# Side-chain swaps in a minibinder against a Mycobacteriales helix-turn-helix regulator

The target was a helix-turn-helix transcriptional regulator from Mycobacteriales.

Target sequence: MPAPSRSPVTPATREFGRRVAARRHELGLSQERASEIVGVHWTYLGQVERGRRNLSLHNILKIAQGLQIDAGELVSGLPVLAD

Starting minibinder: SEAEEAAARELLRPVLEEIYDRLFARYDESQVDIKVIEERLPGAYLVTIITPDGRVVRFLVPDGMSDEEAERLIDRVLRELERIIDEYLRRQAQ

A model of the two together, with the target as the first chain:
Amino acid sequence: MPAPSRSPVTPATREFGRRVAARRHELGLSQERASEIVGVHWTYLGQVERGRRNLSLHNILKIAQGLQIDAGELVSGLPVLAD
Amino acid sequence: SEAEEAAARELLRPVLEEIYDRLFARYDESQVDIKVIEERLPGAYLVTIITPDGRVVRFLVPDGMSDEEAERLIDRVLRELERIIDEYLRRQAQ
């Protein structure tokens, strides 16, 4: 059987990651400290910021809560089109 | 030393990133959420991965681990995680 496909970097995940990094920078937080606040591992947060993760709703909400931003700000207007 | 710890941390990053990459090549992130905790010990990091049903896979990442040792470690960890997660997902599908 074929292996399950990985989530590729897409325009949506790239822009989501950029917004997460931008908000973390606004708060003056390192990835390590932000990840502690959010409740994810710092290597996972690094992958998110680089657009490598297609996050669950749960993790989107955890990130938004930990970075003190409405989840809508992180996801608003994200593209759904294929590259 | 601080230099040794910094080097060890840089070994930890690619190990965990590879685990995430291979895990999420097999499973959808919406189906599987894991928690990863690290603790610095003399000569190693102790890593605990907690699966959605609360079971754990715990392993050491020794300082100075070779690429070949890292690959064997990653393979063993993923085999155990996959066993646990496959069982979890089967129960969810019932």

All structures and binding outcomes described here were computed, and none was measured.

## The first helix, the adjoining loop and the first strand

The first mutant combined E17A and D21Q in the binder's first helix. E17 had formed a salt bridge with target R50 and lain against target Q47, hydrogen bonding to it through the backbone. D21 had hydrogen bonded to the same glutamine and paired with target R52 and R53. The predicted effect was strongly negative, and no reliable complex emerged. Removing two carboxylates opposite a cluster of arginines probably cost much of the electrostatic attraction, although the two swaps could not be judged separately.

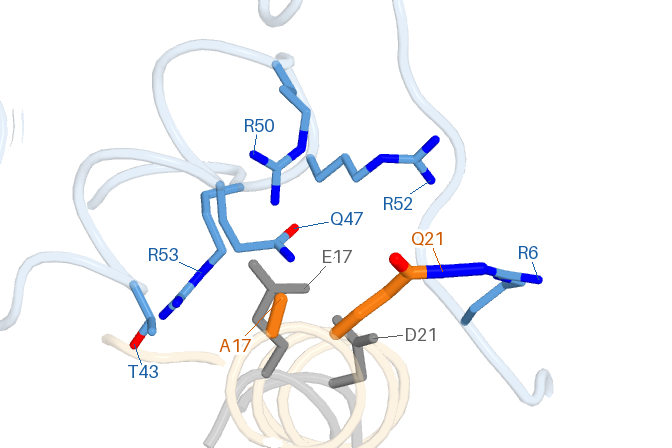
E17A and D21Q near target Q47, R50, R52 and R53, with old side chains in gray, new ones in orange and target residues in blue. Each close-up shows one of several predicted models, with close polar atoms joined by dashes; the text follows the consensus of the predictions, so the two can differ.

E29F altered a binder loop residue that had rested against target Y44 and R53, with a hydrogen bond to the tyrosine and a salt bridge to the arginine. Predicted affinity decreased sharply, and the binder's placement became uncertain. Phenylalanine can pack against both partners but can replace neither polar bond, which suggested that this site needed more than a surface to lean on.

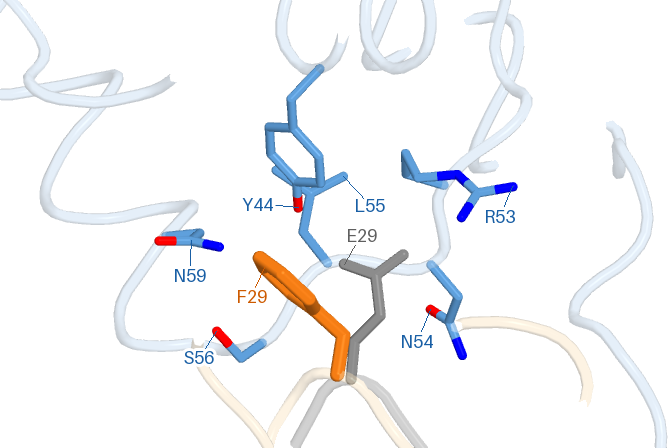
E29F laid onto the earlier design's pose, near target Y44 and R53.

V36A and E38P came together in the binder's first strand, where V36 had touched target H41 and E38 had hydrogen bonded to target H41 and W42. This mutant was far inferior by the score and had no well-defined binding mode. Alanine offers less packing surface, while proline lacks a polar side chain and tends to distort strands, so either could have been responsible.

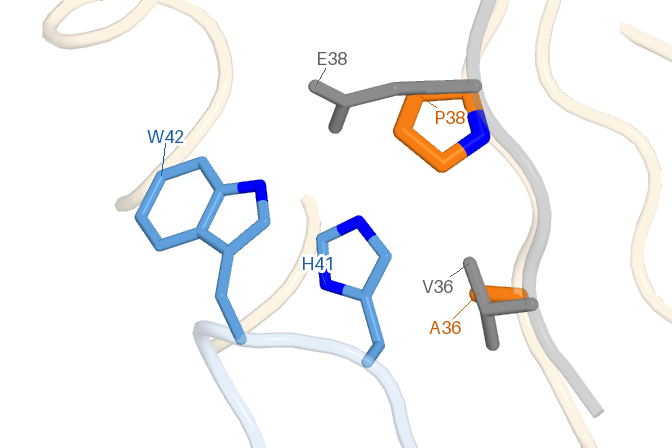
V36A and E38P laid onto the earlier design's pose, beside target H41 and W42.

P52E, in a binder loop, was paired with D75E, in the second helix. Neither original residue had kept a persistent contact with the target. The modelled interface improved, and this mutant became the incumbent, carrying both swaps forward. Neither glutamate engaged the target consistently, so contacts did not explain the gain. Glutamate suits helices better than aspartate, and the extra negative charge might have complemented the target's arginines from a distance, but both ideas remained conjecture.

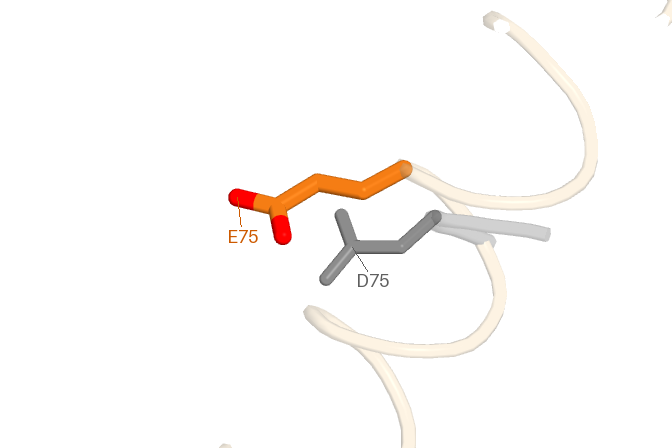
D75E, with no target residue near enough to be drawn.

## The binder face opposite target H41 to Y44

Y20R in the binder's first helix was tested with E38I in the first strand. Y20 had lain against target Y44 and made a backbone hydrogen bond with target R53, while E38 had bonded to target H41 and W42. Relative to the incumbent, predicted affinity decreased greatly, and no dependable pose was found. Arginine would bring positive charge toward target R53, and the isoleucine side chain cannot hydrogen bond, giving two plausible causes.

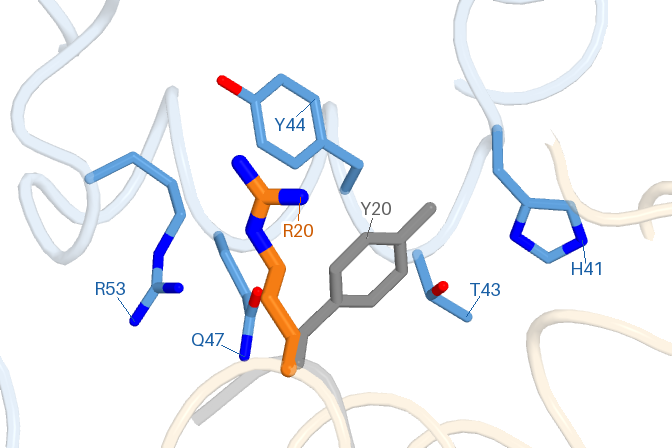
Y20R laid onto the earlier design's pose, near target T43, Y44, Q47 and R53.

The next mutant, Y20E with F24W, changed two aromatic residues one helical turn apart. Binder Y20 had contacted target Y44 and R53, and F24 had rested on that same arginine. The modelled interface deteriorated severely, leaving the docking unresolved. Although the target's arginines were nearby, the added acid did not make this a favorable pair. Loss of the tyrosine ring or crowding by tryptophan may have outweighed any attraction.

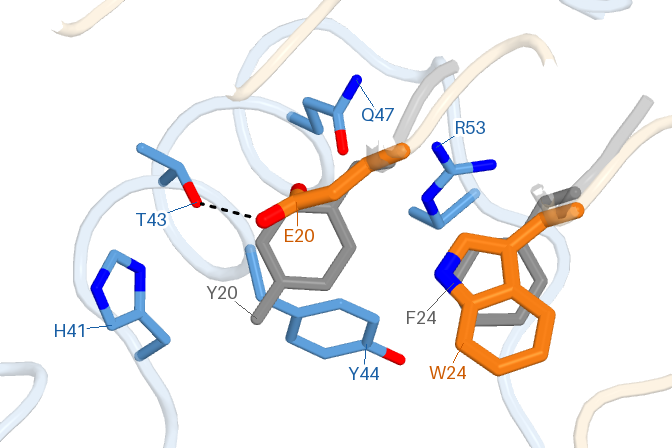
Y20E and F24W near target T43, Y44, Q47 and R53.

P62L replaced a proline in the binder's third strand that had no lasting target contact. The predicted effect was positive, and the swap entered the incumbent. The leucine itself formed no stable contact, but the interface changed elsewhere. Binder L12 now touched target W42, and Y20 gained both packing and a hydrogen bond with target T43, while E17 lost its backbone hydrogen bond to target Q47. Replacing proline may have relaxed the strand and indirectly adjusted how the first helix sat.

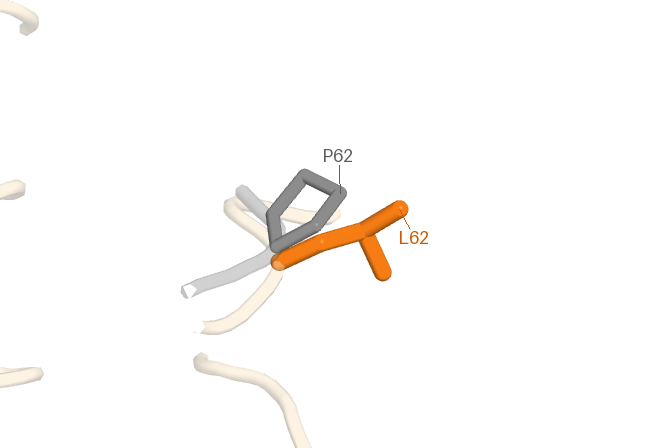
P62L, with no target residue within drawing range.

D33E in a binder loop was combined with E38H. D33 had only grazed target H58 and N59, whereas E38 had hydrogen bonded to target H41 and W42. The mutant proved inferior by the score. Binder H38 kept only the bond to H41, and the longer E33 also brushed target S56 and K62. The pose shifted: binder R13 met target T43, E18 formed a salt bridge with target R6, and L12 left target W42. The bulky imidazole may have fitted poorly, and the new salt bridge was evidently not enough to compensate.

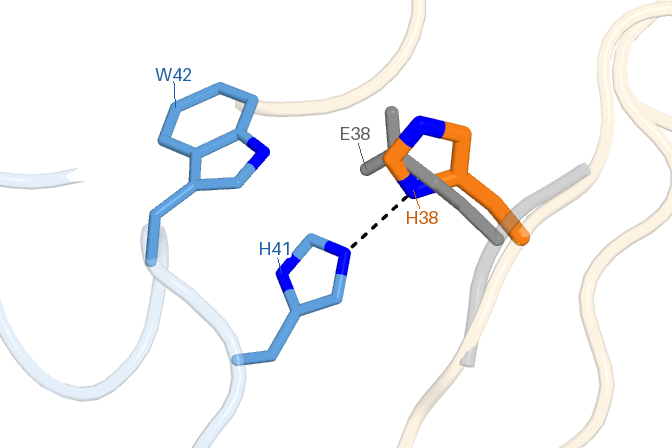
E38H beside target H41 and W42.

D33E was then paired with E38D, again replacing the binder aspartate near target H58 and N59 and the glutamate bonded to target H41 and W42. Predicted affinity was essentially unchanged, and the incumbent was retained. Binder D38 bonded only to H41, and E33 made the same glancing contacts as before. Binder R13 again gained target T43 as L12 lost target W42. Since this mutant and the previous one differed only at position 38, aspartate was the better tolerated there, perhaps through its smaller size or its charge. The hydrogen bond to target W42 appeared dispensable.

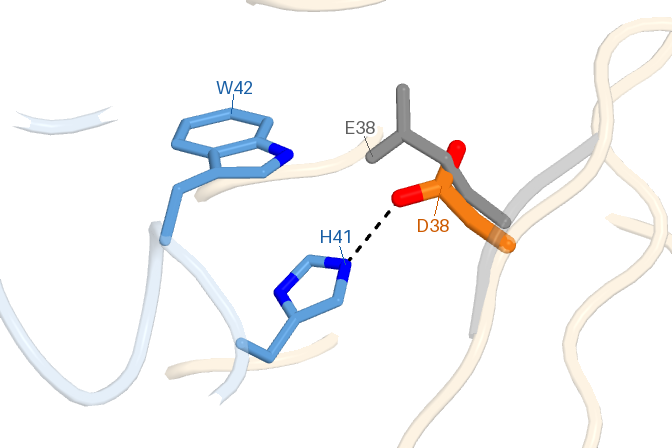
E38D beside target H41 and W42.

L16S and E29N were introduced together. In the binder's first helix, L16 had packed against target T43, and in the loop, E29 had bonded to target Y44 and R53. A large negative effect was predicted, with no convincing arrangement of the two chains. Serine gives up most of leucine's nonpolar surface, and asparagine can hydrogen bond but cannot form a salt bridge. The result agreed with E29F in suggesting a need for the carboxylate, though L16S could have contributed.

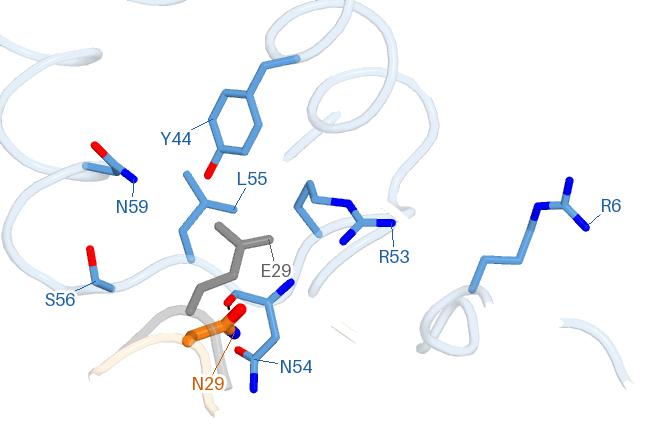
E29N near target Y44, R53 and N54.

## The binder's sheet and the start of its first helix

A44G removed a methyl group from the binder's second strand, at a position without regular target contact. Predicted affinity decreased. The glycine made no steady contact either, while binder R13 gained target T43 and L12 lost target W42. That same exchange had accompanied a neutral result with D33E and E38D, so it was a poor explanation. Glycine's flexibility may instead have weakened the sheet.

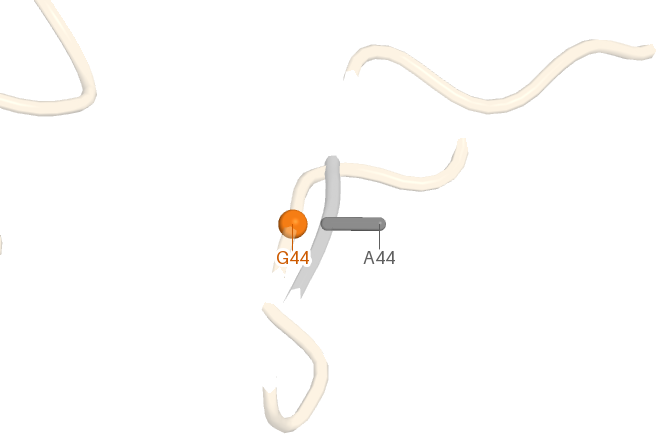
A44G in the binder, with no target residue close enough to appear.

L12V and E38Y changed two binder neighbors of target W42. L12 had packed against it, and E38 had hydrogen bonded to it and to target H41. By the score this mutant was greatly inferior, and its position on the target could not be established. Valine is shorter than leucine and less suited to a helix. Tyrosine, like the histidine tried earlier, may have been too bulky at position 38, but the pairing left that unproven.

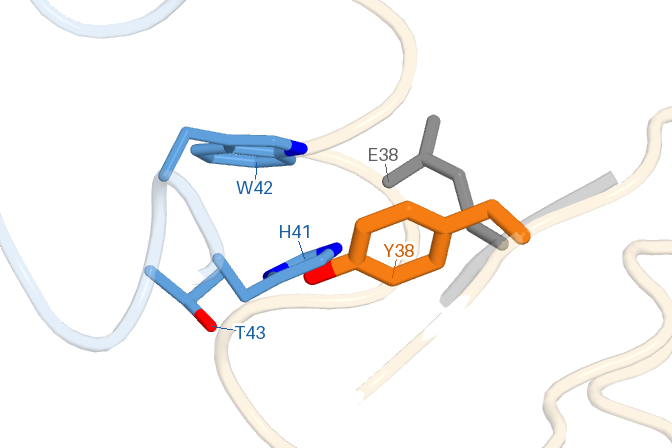
E38Y laid onto the earlier design's pose, near target H41, W42 and T43.

Y20W was combined with F24L. In the incumbent, binder Y20 lay against target T43, Y44 and Q47, with a hydrogen bond to T43 and a backbone one to target R53. F24 made only marginal contact with target R6 and R53. The modelled interface deteriorated drastically, and no trustworthy pose remained. Tryptophan preserves aromatic character but has a different shape and no hydroxyl, so it may have fitted the tyrosine's site badly. A cost from F24L could not be excluded.

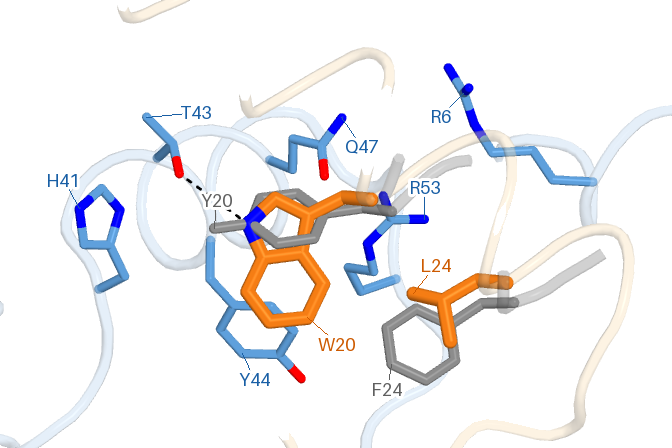
Y20W and F24L near target R6, T43, Y44, Q47 and R53.

R9L acted alone near the start of the binder's first helix, where R9 had formed a salt bridge with target E32 and lain against target W42. Predicted affinity decreased steeply. Leucine still packed against W42, but the salt bridge was gone. Binder L12 also lost W42, and Y20 lost its hydrogen bond to target T43. Binder E17 regained its backbone bond to target Q47, and R13 no longer sat close to the like-charged target R50, yet these changes did not make up the deficit. The charge pair with E32 probably anchored this end of the helix.

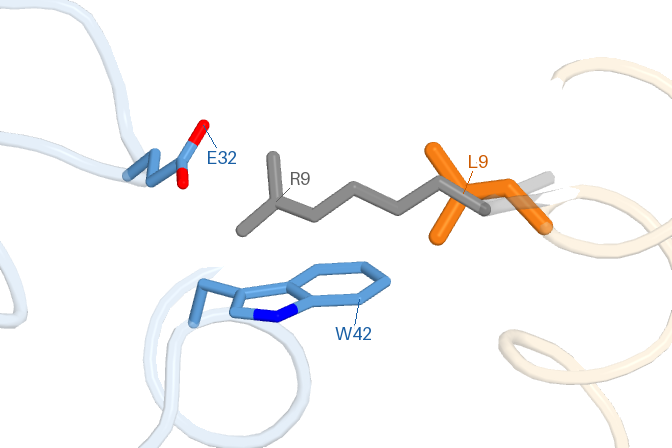
R9L beside target E32 and W42.

R9M and R13Y replaced both binder arginines that packed against target W42. R9 had also paired with target E32, while R13 had sat near the positive charge of target R50. The predicted effect was heavily negative, with no settled binding geometry. Methionine approximates arginine's long, flexible stem without its charge, so the outcome fitted the lesson of R9L. Any relief of repulsion by R13Y could not be discerned.

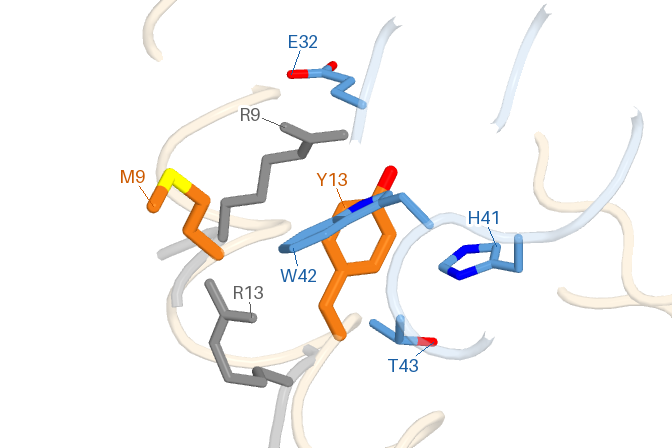
R9M and R13Y near target E32, W42 and T43.

A6R placed an arginine one turn before binder R9, where the alanine had made no sustained target contact. The score was about level with that of the incumbent, which stayed in place. The new side chain found no consistent partner, suggesting that positive charge in this region helped only where it could reach an acid such as target E32.

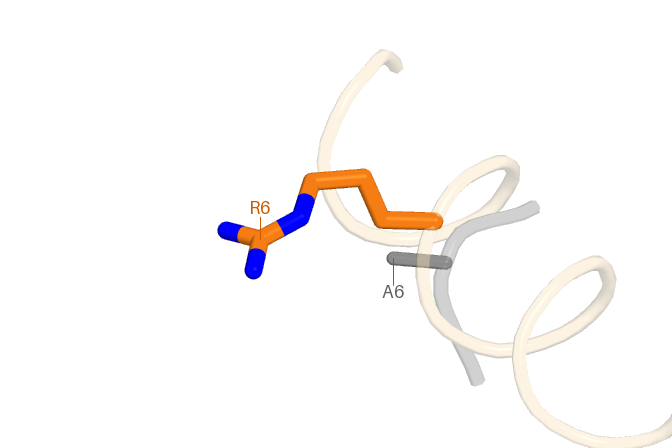
A6R in the binder, with no target residue near enough to be shown.

R9W was accompanied by E82F in the binder's second helix. R9 had engaged target E32 and W42, whereas E82 had no enduring target contact. Predicted affinity decreased by a wide margin, and the complex was poorly defined. Tryptophan might stack with W42, but like leucine and methionine it cannot form a salt bridge with E32. That shared deficiency was the simplest explanation, although E82F might also have disturbed the binder.

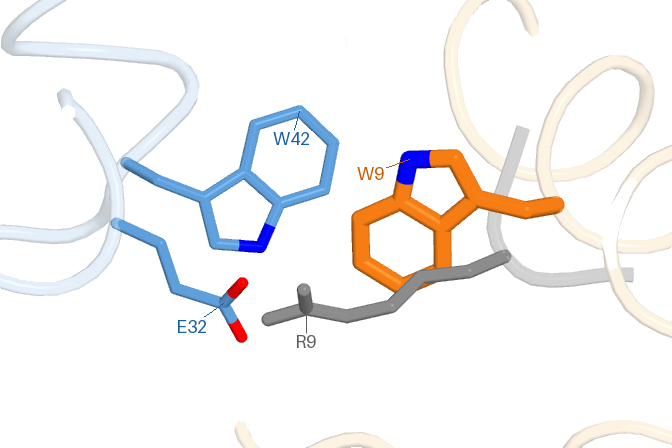
R9W beside target E32 and W42.

## The contacts around target H41 and T43

P14I in the binder's first helix was paired with E38S. P14 had not held any target contact, and E38 had hydrogen bonded to target H41 and W42. Predicted affinity increased, and both swaps passed into the incumbent. Binder S38 kept the hydrogen bond to H41 and also packed against it, while I14 made no persistent contact. Elsewhere, binder L16 reached target H41, R13 reached T43 and A25 reached S5, as L12 left W42. The small serine may have allowed a closer approach, and removing proline may have regularized the helix. Neither swap could be credited alone.

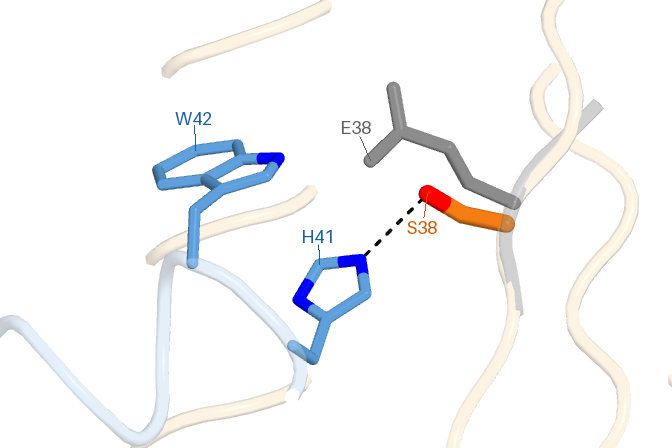
E38S beside target H41 and W42.

Y20L was tested with S30T in the binder loop. Y20 had hydrogen bonded to target T43 and packed against T43, Y44 and Q47, while S30 had just skimmed target S56. The modelled interface deteriorated markedly, so neither swap was kept. Leucine retained Y44 and Q47 but lost T43, and the threonine only brushed target N54, L55 and S56. Binder E29 lost its salt bridge to target R53 and S38 its packing on target H41, although E17 recovered its backbone bond to target Q47. Tyrosine's reach and hydroxyl probably mattered, consistent with the other mutants at position 20, all of which also carried a second swap.

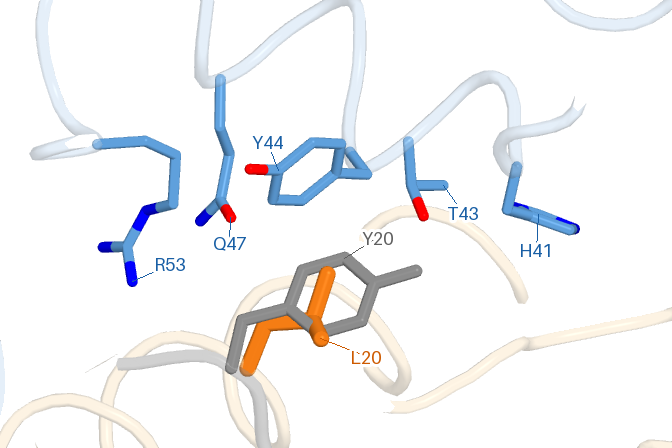
Y20L near target T43, Y44 and Q47.

## The interface as a whole

The best design carried P14I, E38S, P52E, P62L and D75E. It was far superior to the start by the score, and its interface was predicted with confidence. Of the five changed residues, only S38 consistently touched the target.

Final minibinder: SEAEEAAARELLRIVLEEIYDRLFARYDESQVDIKVISERLPGAYLVTIITEDGRVVRFLVLDGMSDEEAERLIERVLRELERIIDEYLRRQAQ

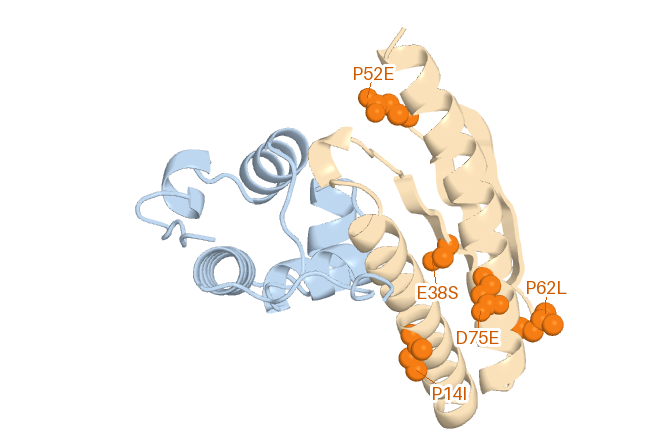
The final complex, with the target in pale blue, the binder in pale orange and side chains that differ from the start as orange spheres.

The predictions favored a binder that matched the target's charges locally. Arginine at binder position 9 paired with target E32 while packing on W42, and glutamate at 29 bonded to target Y44 and R53. Single swaps gave the clearest evidence for these two. Acids at binder positions 17 and 21 served target Q47, R50, R52 and R53, with E18 and D21 also pairing with target R6 in the final model.

Between these charged sites, the predictions favored tyrosine at binder position 20 against target T43, Y44 and Q47. Binder R13, L16, F24 and V36 supplied surrounding packing, though none was tested alone. Position 38 appeared to suit a small or acidic side chain able to hydrogen bond to target H41.

The changes to avoid, on these predictions, were uncharged replacements for the binder's salt-bridging residues, substitutes for Y20, rings at position 38 and glycine at binder position 44. Every gain involved replacing a binder proline that had no steady target contact, although only P62L isolated that effect. The models thus favored keeping the main contacts intact while refining the scaffold behind them.